Researcher: The target is an addiction module protein from Gammaproteobacteria: MSAQTLRQQVHHIADELPPEATWDDVLYQVELHASIERGLAQVRAGNTIPAEDVRAQLQAELKATQ

The starting antibody Fv is: VH: QVQLQESGPGLVKPSQTLSLTCSFSGFSLSSSSVIVGWIRQPSGKGLEWLAHIRSSGTARYNPSLKSRLTISKDTSKNQVSLKITSVTAADTAVYFCARVNRRIGALDSWGQGTLVTVSS VL: DIQMTQSTSSLSASVGDRVTITCRASQSFYHNLNWYQQKPGKAVKLLIYWAAVLHSGVPSRFSGSGSGTDYTLTISSLQQEDFATYFCQQFSIFQQTFGQGTKLEIK

Computed backbone of the complex, before any changes:
Amino acid sequence: MSAQTLRQQVHHIADELPPEATWDDVLYQVELHASIERGLAQVRAGNTIPAEDVRAQLQAELKATQ
Amino acid sequence: QVQLQESGPGLVKPSQTLSLTCSFSGFSLSSSSVIVGWIRQPSGKGLEWLAHIRSSGTARYNPSLKSRLTISKDTSKNQVSLKITSVTAADTAVYFCARVNRRIGALDSWGQGTLVTVSS
Amino acid sequence: DIQMTQSTSSLSASVGDRVTITCRASQSFYHNLNWYQQKPGKAVKLLIYWAAVLHSGVPSRFSGSGSGTDYTLTISSLQQEDFATYFCQQFSIFQQTFGQGTKLEIK
Repeated sequence: MSAQTLRQQVHHIADELPPEATWDDVLYQVELHASIERGLAQVRAGNTIPAEDVRAQLQAELKATQ
Repeated sequence: QVQLQESGPGLVKPSQTLSLTCSFSGFSLSSSSVIVGWIRQPSGKGLEWLAHIRSSGTARYNPSLKSRLTISKDTSKNQVSLKITSVTAADTAVYFCARVNRRIGALDSWGQGTLVTVSS
Repeated sequence: DIQMTQSTSSLSASVGDRVTITCRASQSFYHNLNWYQQKPGKAVKLLIYWAAVLHSGVPSRFSGSGSGTDYTLTISSLQQEDFATYFCQQFSIFQQTFGQGTKLEIK
């Protein structure tokens, strides 16, 4: 119910773009939103992952985008 | 361990240019995962984002202050600098630098702040 | 531009209380909302990112929720060390916006 549709999310990205924005900026915002969706899906599924496990997952994703 | 430390002049006269330096350790601006930003806080007031700079050198500024701000980096020295031109009493604040964790889109490491007073 | 409003500038509570701090955005955005804790003389701490994910080392009594325009930070059982000022923030690669802050004081 409170979750936005993918179309709404893409509109938010577009609405925030300044005239000098680049495709790299768009890629970053899309990747960030995808990471948020995956992280919140774990919380909604009722997984009580210990903080160190959640941190390790997020750091692995961070390292992969470097 | 990630650490950031601000240094500045303490006192600046009106109409002058305020120059601030953020020195950091535990990470490098050569990494594309790093963004460093500046935030300020007037006494008893909220936080105001000023600018941030990416490893590529791409800078972004608070639109209401953009004409007076310049952010720059020196990757070899692990430093980021901010200049604010034509200062007034409204620029009196504690100035913080902080690291944006690019992966999560949040300021996960902050300096302790440095007070800058604009006074004649 | 998105404006972030914390309508309550200060809030009094006692140790053990359940405390809720609110943050409202001027327009809807996707869950890229962060919460920070500020104490005098200490570096600002990231508490919560993506509206609901606890940052490493943050006690489980802290939680975040919300979407669209309305977001909350909840402390389920207030501790002595939790008296501080709390800021919400919207982040994008183009700009960042903070709420005005809510100071949590001893009743």

Modeller: All structures and binding effects here, however plausible, are computed rather than measured.

Researcher: Numbering each chain sequentially, the first candidate is heavy R60Y + heavy R102L. In CDR-H2, Arg60 forms a salt bridge with target Asp25. In CDR-H3, Arg102 rests against target Tyr28 and makes a backbone hydrogen bond to it. Is predicted binding lower or higher afterwards?

Modeller: Higher, so this becomes the best design so far. The pose shifts, heavy Tyr60 lies against target Asp25 and hydrogen-bonds to it, and heavy Leu102 keeps both Tyr28 contacts. Tyrosine offers a broad ring as well as a polar tip, but this pair alone cannot show which replacement helps.

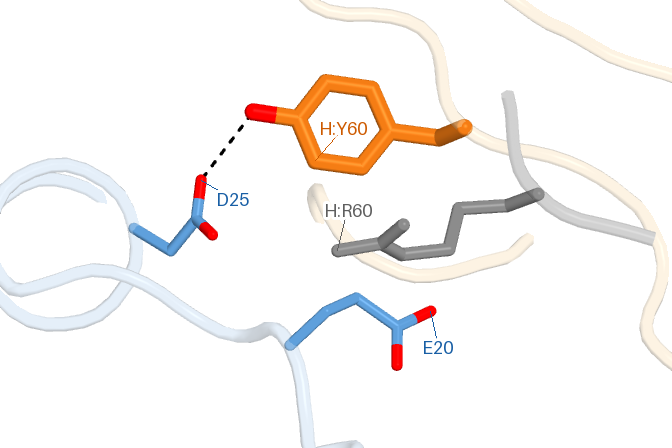
Heavy R60Y beside target Glu20 and Asp25, with the old side chain gray, the new one orange and target residues blue. These views use one predicted model apiece and draw its polar contacts as dashes; the text goes by what most predictions agree on, which may be fewer bonds.

Researcher: Would heavy L102R, reversing the replacement at target Tyr28, likely compromise the binder's hold?

Modeller: Unlikely; the hold is predicted to tighten, and Arg102 is carried forward. It keeps both Tyr28 contacts, while light Ser92 gains a hydrogen bond to target Glu16 and light Phe91 leaves target Tyr28. The local contacts don't explain the gain. However, heavy Tyr60 is now the only difference from the start, so it appears helpful by itself.

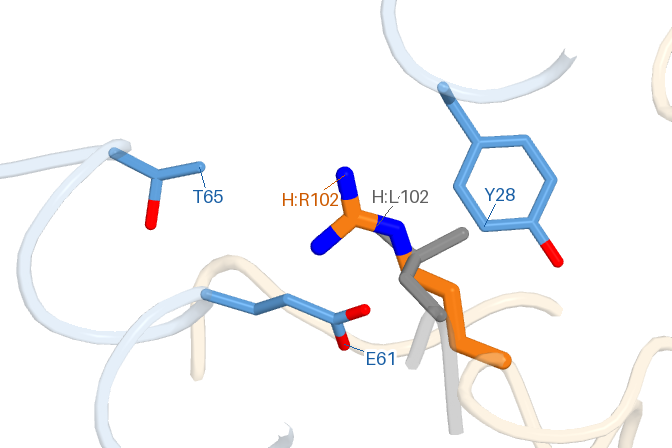
Heavy L102R with target Tyr28, Glu61 and Thr65.

Researcher: Light Tyr49, in the framework, has no steady target contact, and Ser92 in CDR-L3 has that bond to target Glu16. Does light Y49M + light S92H bind more tightly than the best design so far?

Modeller: No, far less tightly by prediction, and the pair is dropped. No reliable pose emerges, so there are no new contacts to read. Histidine may be too bulky for the serine's place, though the framework replacement could also contribute.

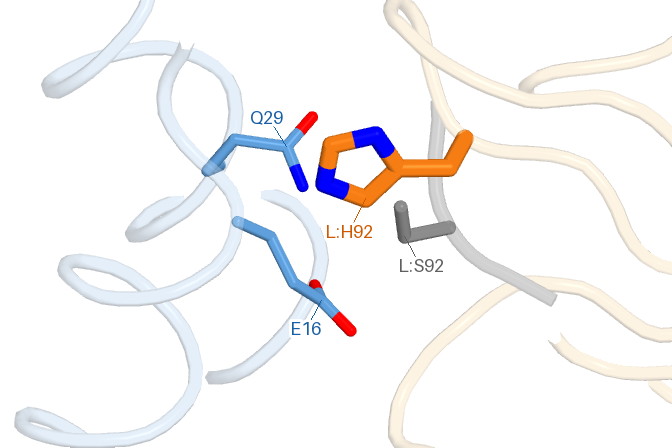
Light S92H with target Glu16 and Gln29.

Researcher: Light Asn32 in CDR-L1 sits against Ile36 on a target helix. Does light N32T enhance binding?

Modeller: No, it reduces predicted binding, so Asn32 stays. Threonine only grazes target Leu32 and Ile36. The pose shifts, and heavy Tyr60 loses its packing with target Pro18, Glu20 and Ala21. New contacts, including a salt bridge from heavy Arg102 to target Glu31, apparently fail to compensate.

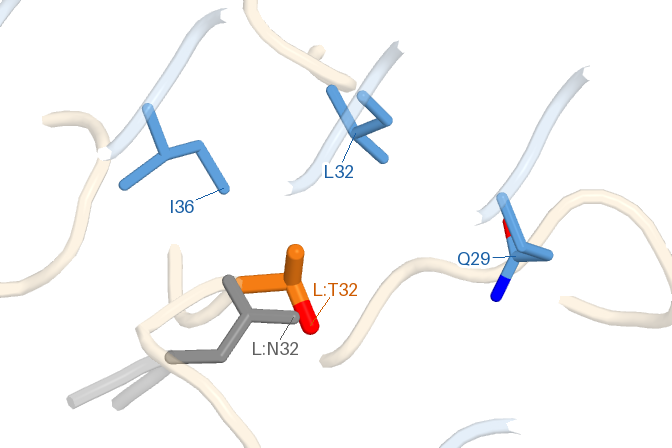
Light N32T with target Gln29, Leu32 and Ile36.

Researcher: I'm thinking about heavy T58A in CDR-H2, where threonine just brushes target Thr22 and Asp25. Worth it?

Modeller: Not for binding; essentially no change is expected, and Thr58 stays. Alanine makes no steady contact, while heavy Arg103 picks up target Asp53. The threonine's glancing contacts probably contribute little.

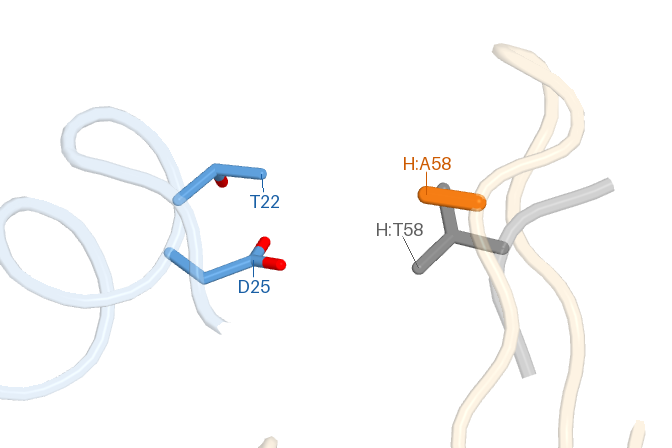
Heavy T58A with target Thr22 and Asp25.

Researcher: Heavy Arg103 in CDR-H3 skims target Leu32 and Val54. Is binding lower or higher after heavy R103D?

Modeller: Neither; it is predicted to be much the same, so Arg103 remains. The pose shifts and aspartate still skims target Leu32. Tolerance of a charge reversal suggests that this side chain is peripheral.

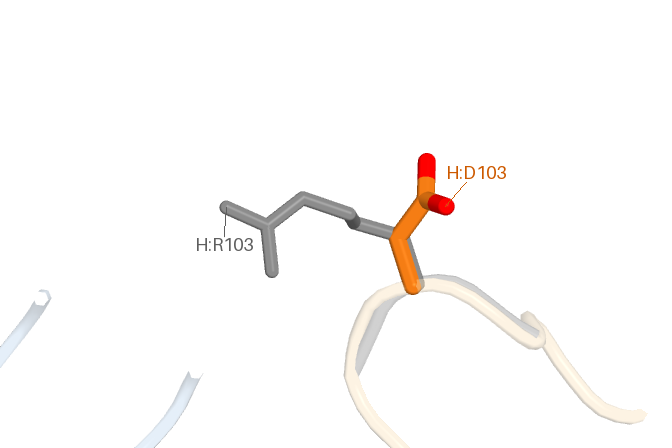
Heavy R103D, with the old binder laid onto the new pose and no target residue close enough to draw.

Researcher: Light Phe29 in CDR-L1 leans on target His12. Would light F29I likely compromise the hold?

Modeller: Unlikely; a tighter hold is predicted, making this the best design so far. Isoleucine has no lasting target contact, but light Phe91 regains target Tyr28. The benefit may be indirect, with a smaller side chain letting neighboring loops settle better.

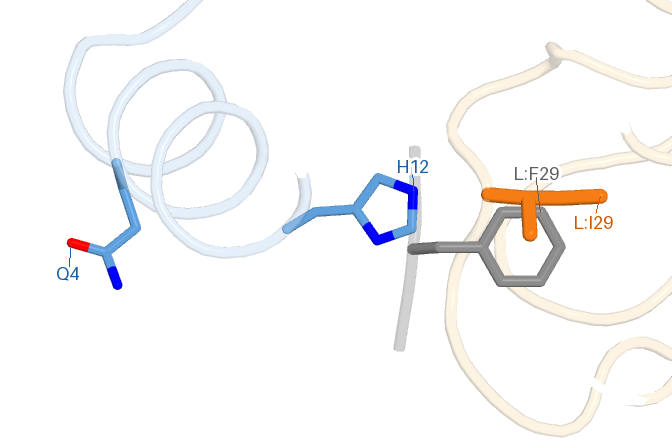
Light F29I with target Gln4 and His12.

Researcher: Heavy Arg102 has its backbone hydrogen bond to target Tyr28, while light His31 and Asn32 meet target Leu40 and Ile36 respectively. Does heavy R102L + light H31N + light N32T bind more tightly than the best design so far?

Modeller: Yes, more tightly in the prediction, and all three are carried forward. Heavy Leu102 keeps the backbone bond and adds packing against target Tyr28. Light Asn31 and Thr32 retain their predecessors' partners. In the shifted pose, light Tyr30 gains target His33, while heavy Tyr60 loses target Pro18 and Glu20. Leu102 and Thr32 each fare worse in the earlier single comparisons, so their value probably depends on the surrounding residues, and no one replacement can take the credit.

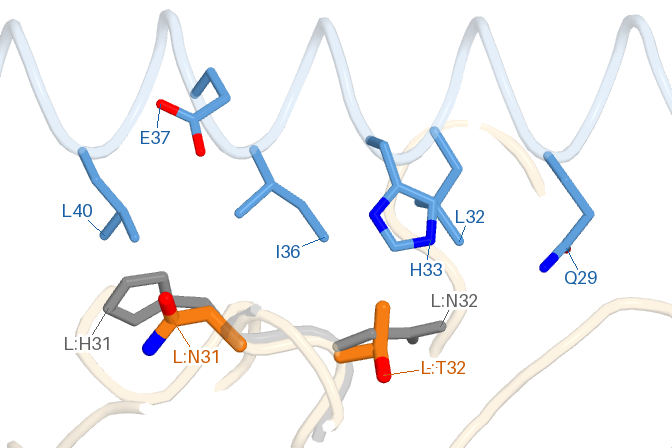
Light N32T + light H31N with target residues including Leu32, His33, Ile36 and Leu40.

Researcher: Heavy Arg54 in CDR-H2 forms a salt bridge with target Asp25, heavy Leu102 holds target Tyr28, and heavy Arg103 grazes target Leu32. Does heavy R54L + heavy L102E + heavy R103G enhance binding?

Modeller: No, it reduces modelled binding and is set aside. Heavy Leu54 hardly reaches Asp25, Glu102 keeps both Tyr28 contacts, and Gly103 brushes target Leu32 and Arg55. The pose shifts, costing light Phe91 and Ile93 some packing. The lost salt bridge is a plausible cause, though it is not isolated.

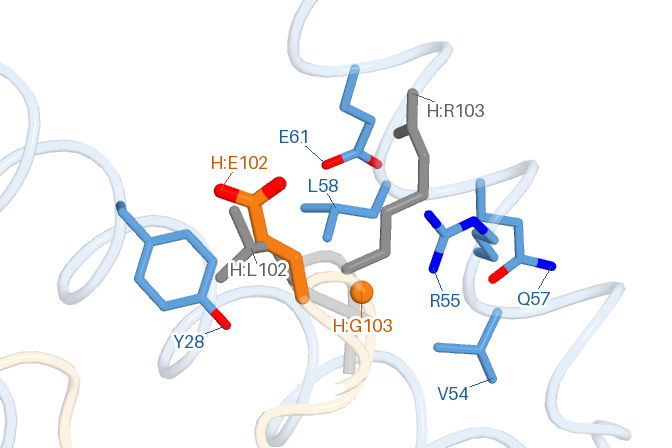
Heavy L102E + heavy R103G with target residues including Tyr28, Arg55 and Glu61.

Researcher: Consider heavy D108K + light I29R + light F94W. Heavy Asp108 in CDR-H3 has no steady contact, and light Ile29 now grazes target His33. Light Phe94 in CDR-L3 nestles among target Glu16, Leu17, Pro18, Ala21 and Asp25. Worth it?

Modeller: Probably not; binding is predicted to fall sharply. Heavy Lys108 stays out of contact, and light Arg29 gains a salt bridge to target Glu16. In a shifted pose, light Trp94 keeps target Leu17 and Pro18 but trades the rest for Ile13, Val26 and Gln29. The larger ring may fit this patch poorly, although either charge change could matter too.

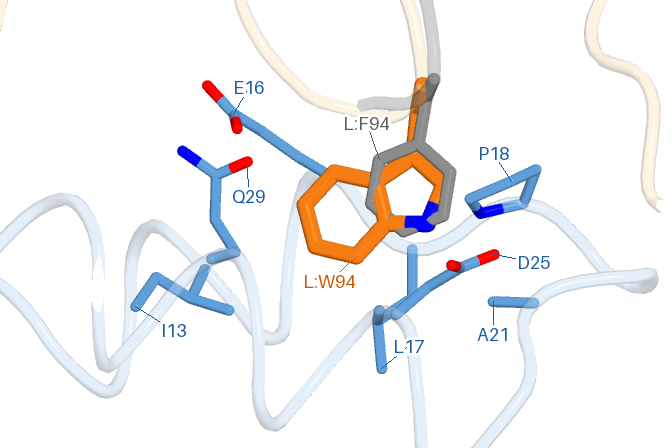
Light F94W with target Ile13, Glu16, Leu17, Pro18, Ala21, Asp25 and Gln29.

Researcher: Light Phe94 therefore stays on that patch, and heavy Ser28 in CDR-H1 has no steady contact. Is binding lower or higher after heavy S28F + light F94V?

Modeller: Much lower, by prediction, so neither is kept. The binder adopts a different pose, with light Val94 against target Tyr28 and heavy Phe28 making no stable contact. Valine may be too small to span the patch. Both alternatives at light 94 point to phenylalanine being a good size, though neither comes alone.

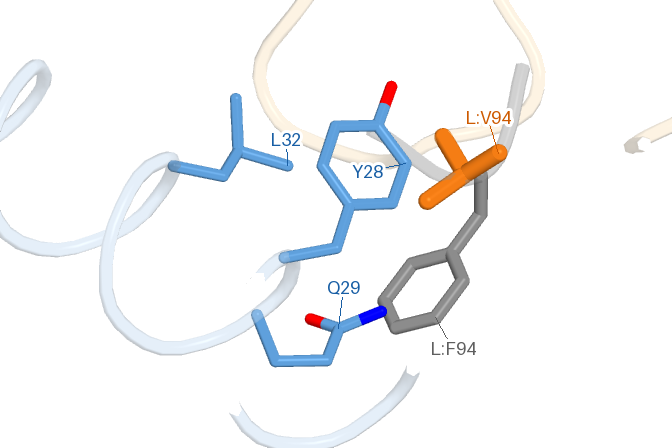
Light F94V with target Tyr28, Gln29 and Leu32, the old binder laid onto the new pose.

Researcher: Heavy Arg54 pairs with target Asp25, heavy Arg99 in CDR-H3 has no steady contact, and light Tyr30 in CDR-L1 spans target Gln8, Gln9, His12 and His33. Does heavy R54K + heavy R99K + light Y30L bind more tightly than the best design so far?

Modeller: No, it is expected to bind less tightly and is dropped. Heavy Lys54 preserves the salt bridge and Lys99 remains uninvolved, but light Leu30 reaches only target Gln9 and His33. The pose shifts, and light Ile93 loses its packing with target Gln29. Giving up tyrosine's broad face may account for part of the decline.

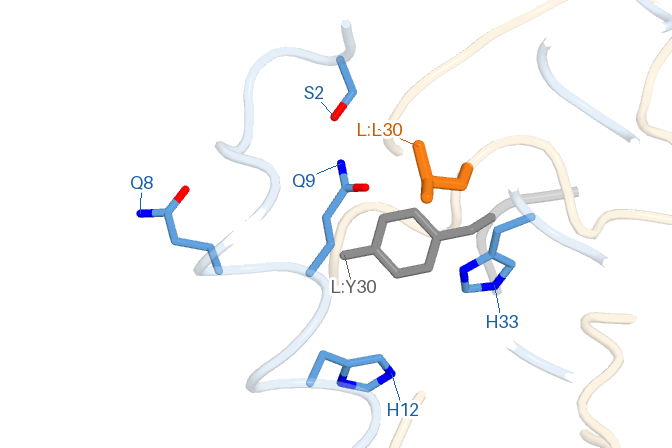
Light Y30L with target Ser2, Gln8, Gln9, His12 and His33.

Researcher: Heavy Tyr60 lies against target Asp25 and hydrogen-bonds to it, heavy Arg103 skims target Leu32, and light Asn31 meets target Leu40. Does heavy Y60R + heavy R103E + light N31Y enhance binding?

Modeller: No, it reduces predicted binding and is not kept. Heavy Arg60 bridges to target Glu20 and Asp25, heavy Glu103 still skims Leu32, and light Tyr31 covers target Ile36 and Leu40. As the pose shifts, however, heavy Lys66 loses its salt bridge to Glu20, and light Tyr30 trades target Gln8 and His12 for Ile36 and Glu37. The new contacts may displace more useful ones.

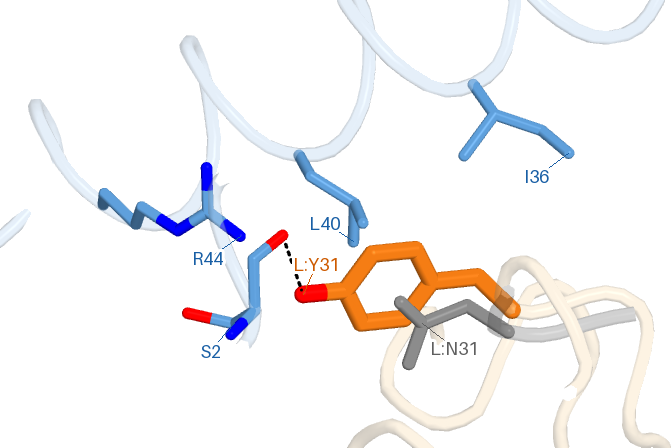
Light N31Y with target Ser2, Ile36, Leu40 and Arg44, the old binder laid onto the new pose.

Researcher: What about heavy Y60R + heavy R103D + light T32N? The heavy residues start from the same contacts, and light Thr32 rests on target Ile36. Worth it?

Modeller: Probably not; binding is predicted to fall, so the best design so far stands. Heavy Arg60 and Asp103 form salt bridges with target Asp25 and Arg55 respectively, and light Asn32 keeps Ile36. The pose shifts and light Phe91 loses target Leu32. Added charge pairs seem not to repay the lost packing, which fits the earlier preference for heavy Tyr60.

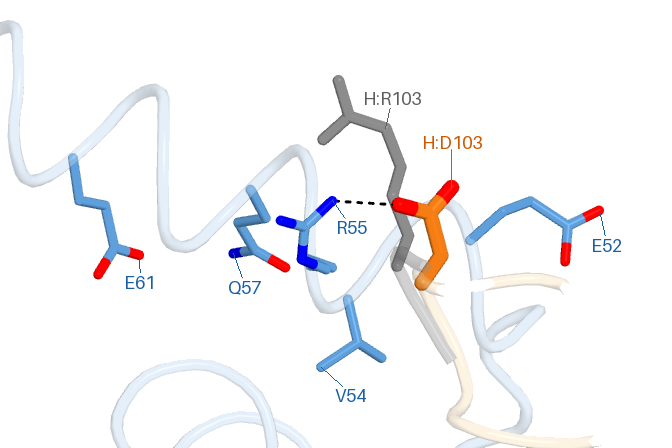
Heavy R103D with target Glu52, Val54, Arg55, Gln57 and Glu61.

Researcher: In CDR-L2, light Val53 brushes target Leu40 and Val43, while light Ser56, like heavy Ser28, has no steady contact. Is binding lower or higher after heavy S28G + light V53L + light S56M?

Modeller: Far lower in the prediction, and the candidate is dropped. Light Leu53 settles against target Val43, and the other two still lack steady contacts. The pose shifts, separating light Thr32 from target Ile36 and light Ile93 from target Asp25. The longer leucine might nudge the helix away, but the contacts don't clearly explain so large a loss.

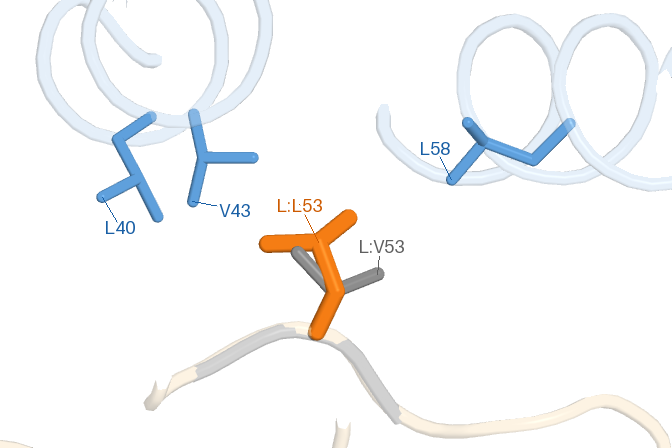
Light V53L with target Leu40, Val43 and Leu58, the old binder laid onto the new pose.

Researcher: Heavy Phe27 in CDR-H1 has no steady contact, and light Thr32 sits on target Ile36. Would heavy F27W + light T32I likely compromise the hold?

Modeller: Yes, a weaker hold is predicted, so neither stays. Light Ile32 reaches target Leu32, His33 and Ile36, but the pose shifts and light Ile93 loses its packing with target Gln29. Isoleucine may crowd the helix, or heavy Trp27, which makes no steady target contact, may disturb its own loop.

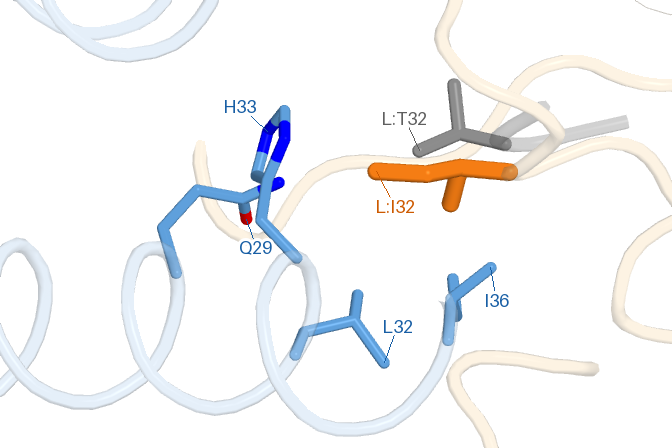
Light T32I with target Gln29, Leu32, His33 and Ile36.

Researcher: Light Ser92 now only grazes target Glu16 and Gln29. Does light S92R bind more tightly than the best design so far?

Modeller: No, far less tightly by prediction, so serine stays. No dependable pose emerges, and this time a single replacement is responsible. Together with the histidine candidate, that suggests there is little room here, even for a positive side chain near a glutamate.

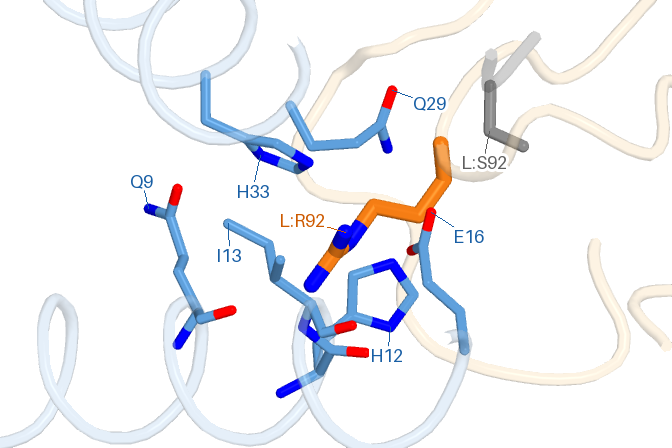
Light S92R laid onto the earlier design's pose, with target residues including His12, Glu16 and Gln29.

Researcher: Heavy Gly105 in CDR-H3 lightly touches target Tyr28 and Leu32. Does heavy G105N enhance binding?

Modeller: No, it greatly reduces computed binding and is dropped. Asparagine hydrogen-bonds to Tyr28 and presses on Leu32, but the pose shifts, heavy Tyr60 loses target Asp25, and heavy Lys66 loses target Glu20. Glycine probably permits a close approach or a loop shape that asparagine disrupts.

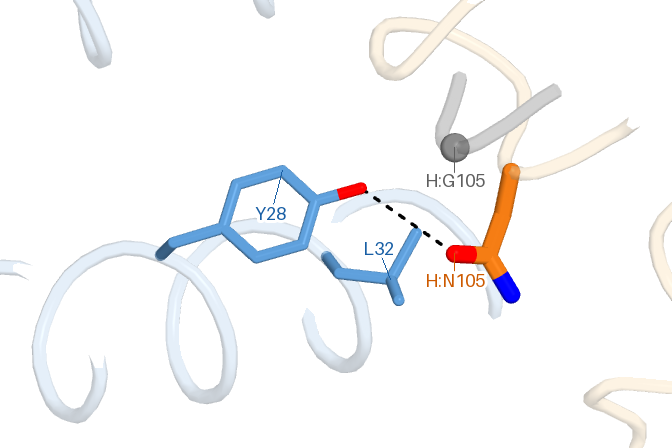
Heavy G105N with target Tyr28 and Leu32.

Researcher: Which design is best overall?

Modeller: The one carrying heavy R60Y + heavy R102L + light F29I + light H31N + light N32T. It is predicted to bind far better than the start, with a confidently modelled interface: VH: QVQLQESGPGLVKPSQTLSLTCSFSGFSLSSSSVIVGWIRQPSGKGLEWLAHIRSSGTAYYNPSLKSRLTISKDTSKNQVSLKITSVTAADTAVYFCARVNLRIGALDSWGQGTLVTVSS VL: DIQMTQSTSSLSASVGDRVTITCRASQSIYNTLNWYQQKPGKAVKLLIYWAAVLHSGVPSRFSGSGSGTDYTLTISSLQQEDFATYFCQQFSIFQQTFGQGTKLEIK

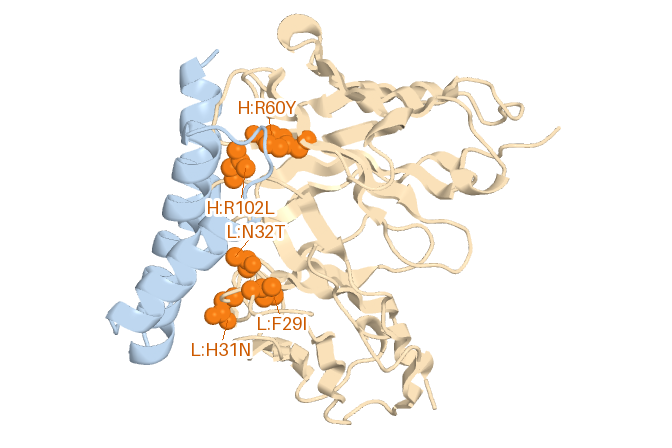
The whole final complex, with the target pale blue, the binder pale orange and side chains that differ from the start as orange spheres.

Researcher: What does this target want from a binder?

Modeller: The predictions favor meeting its acidic patch with both charge and packing: heavy Arg54 and Tyr60 at target Asp25, and heavy framework Lys66 at target Glu20. Tyrosine is preferred to arginine at heavy 60, and isoleucine to phenylalanine at light 29.

They also favor broad aromatic coverage. Light Phe94 covers the patch around target Pro18, light Tyr30 spans target Gln8, Gln9, His12 and His33, and light Trp50 lies over target Ser35, Ile36, Gly39 and Ile49. The hydrophobic heavy Leu102, light Phe91 and light Ile93 gather around target Tyr28. Compact light Asn31 and Thr32 meet target Leu40 and Ile36, though they and heavy Leu102 are supported only as a set.

The clearest things to avoid are larger side chains at light Ser92 and heavy Gly105. Combined replacements also argue, less directly, against resizing light Phe94, removing the ring of light Tyr30 or losing the charge at heavy 54. A new local contact often accompanies weaker predicted binding when the pose shifts and established contacts are lost.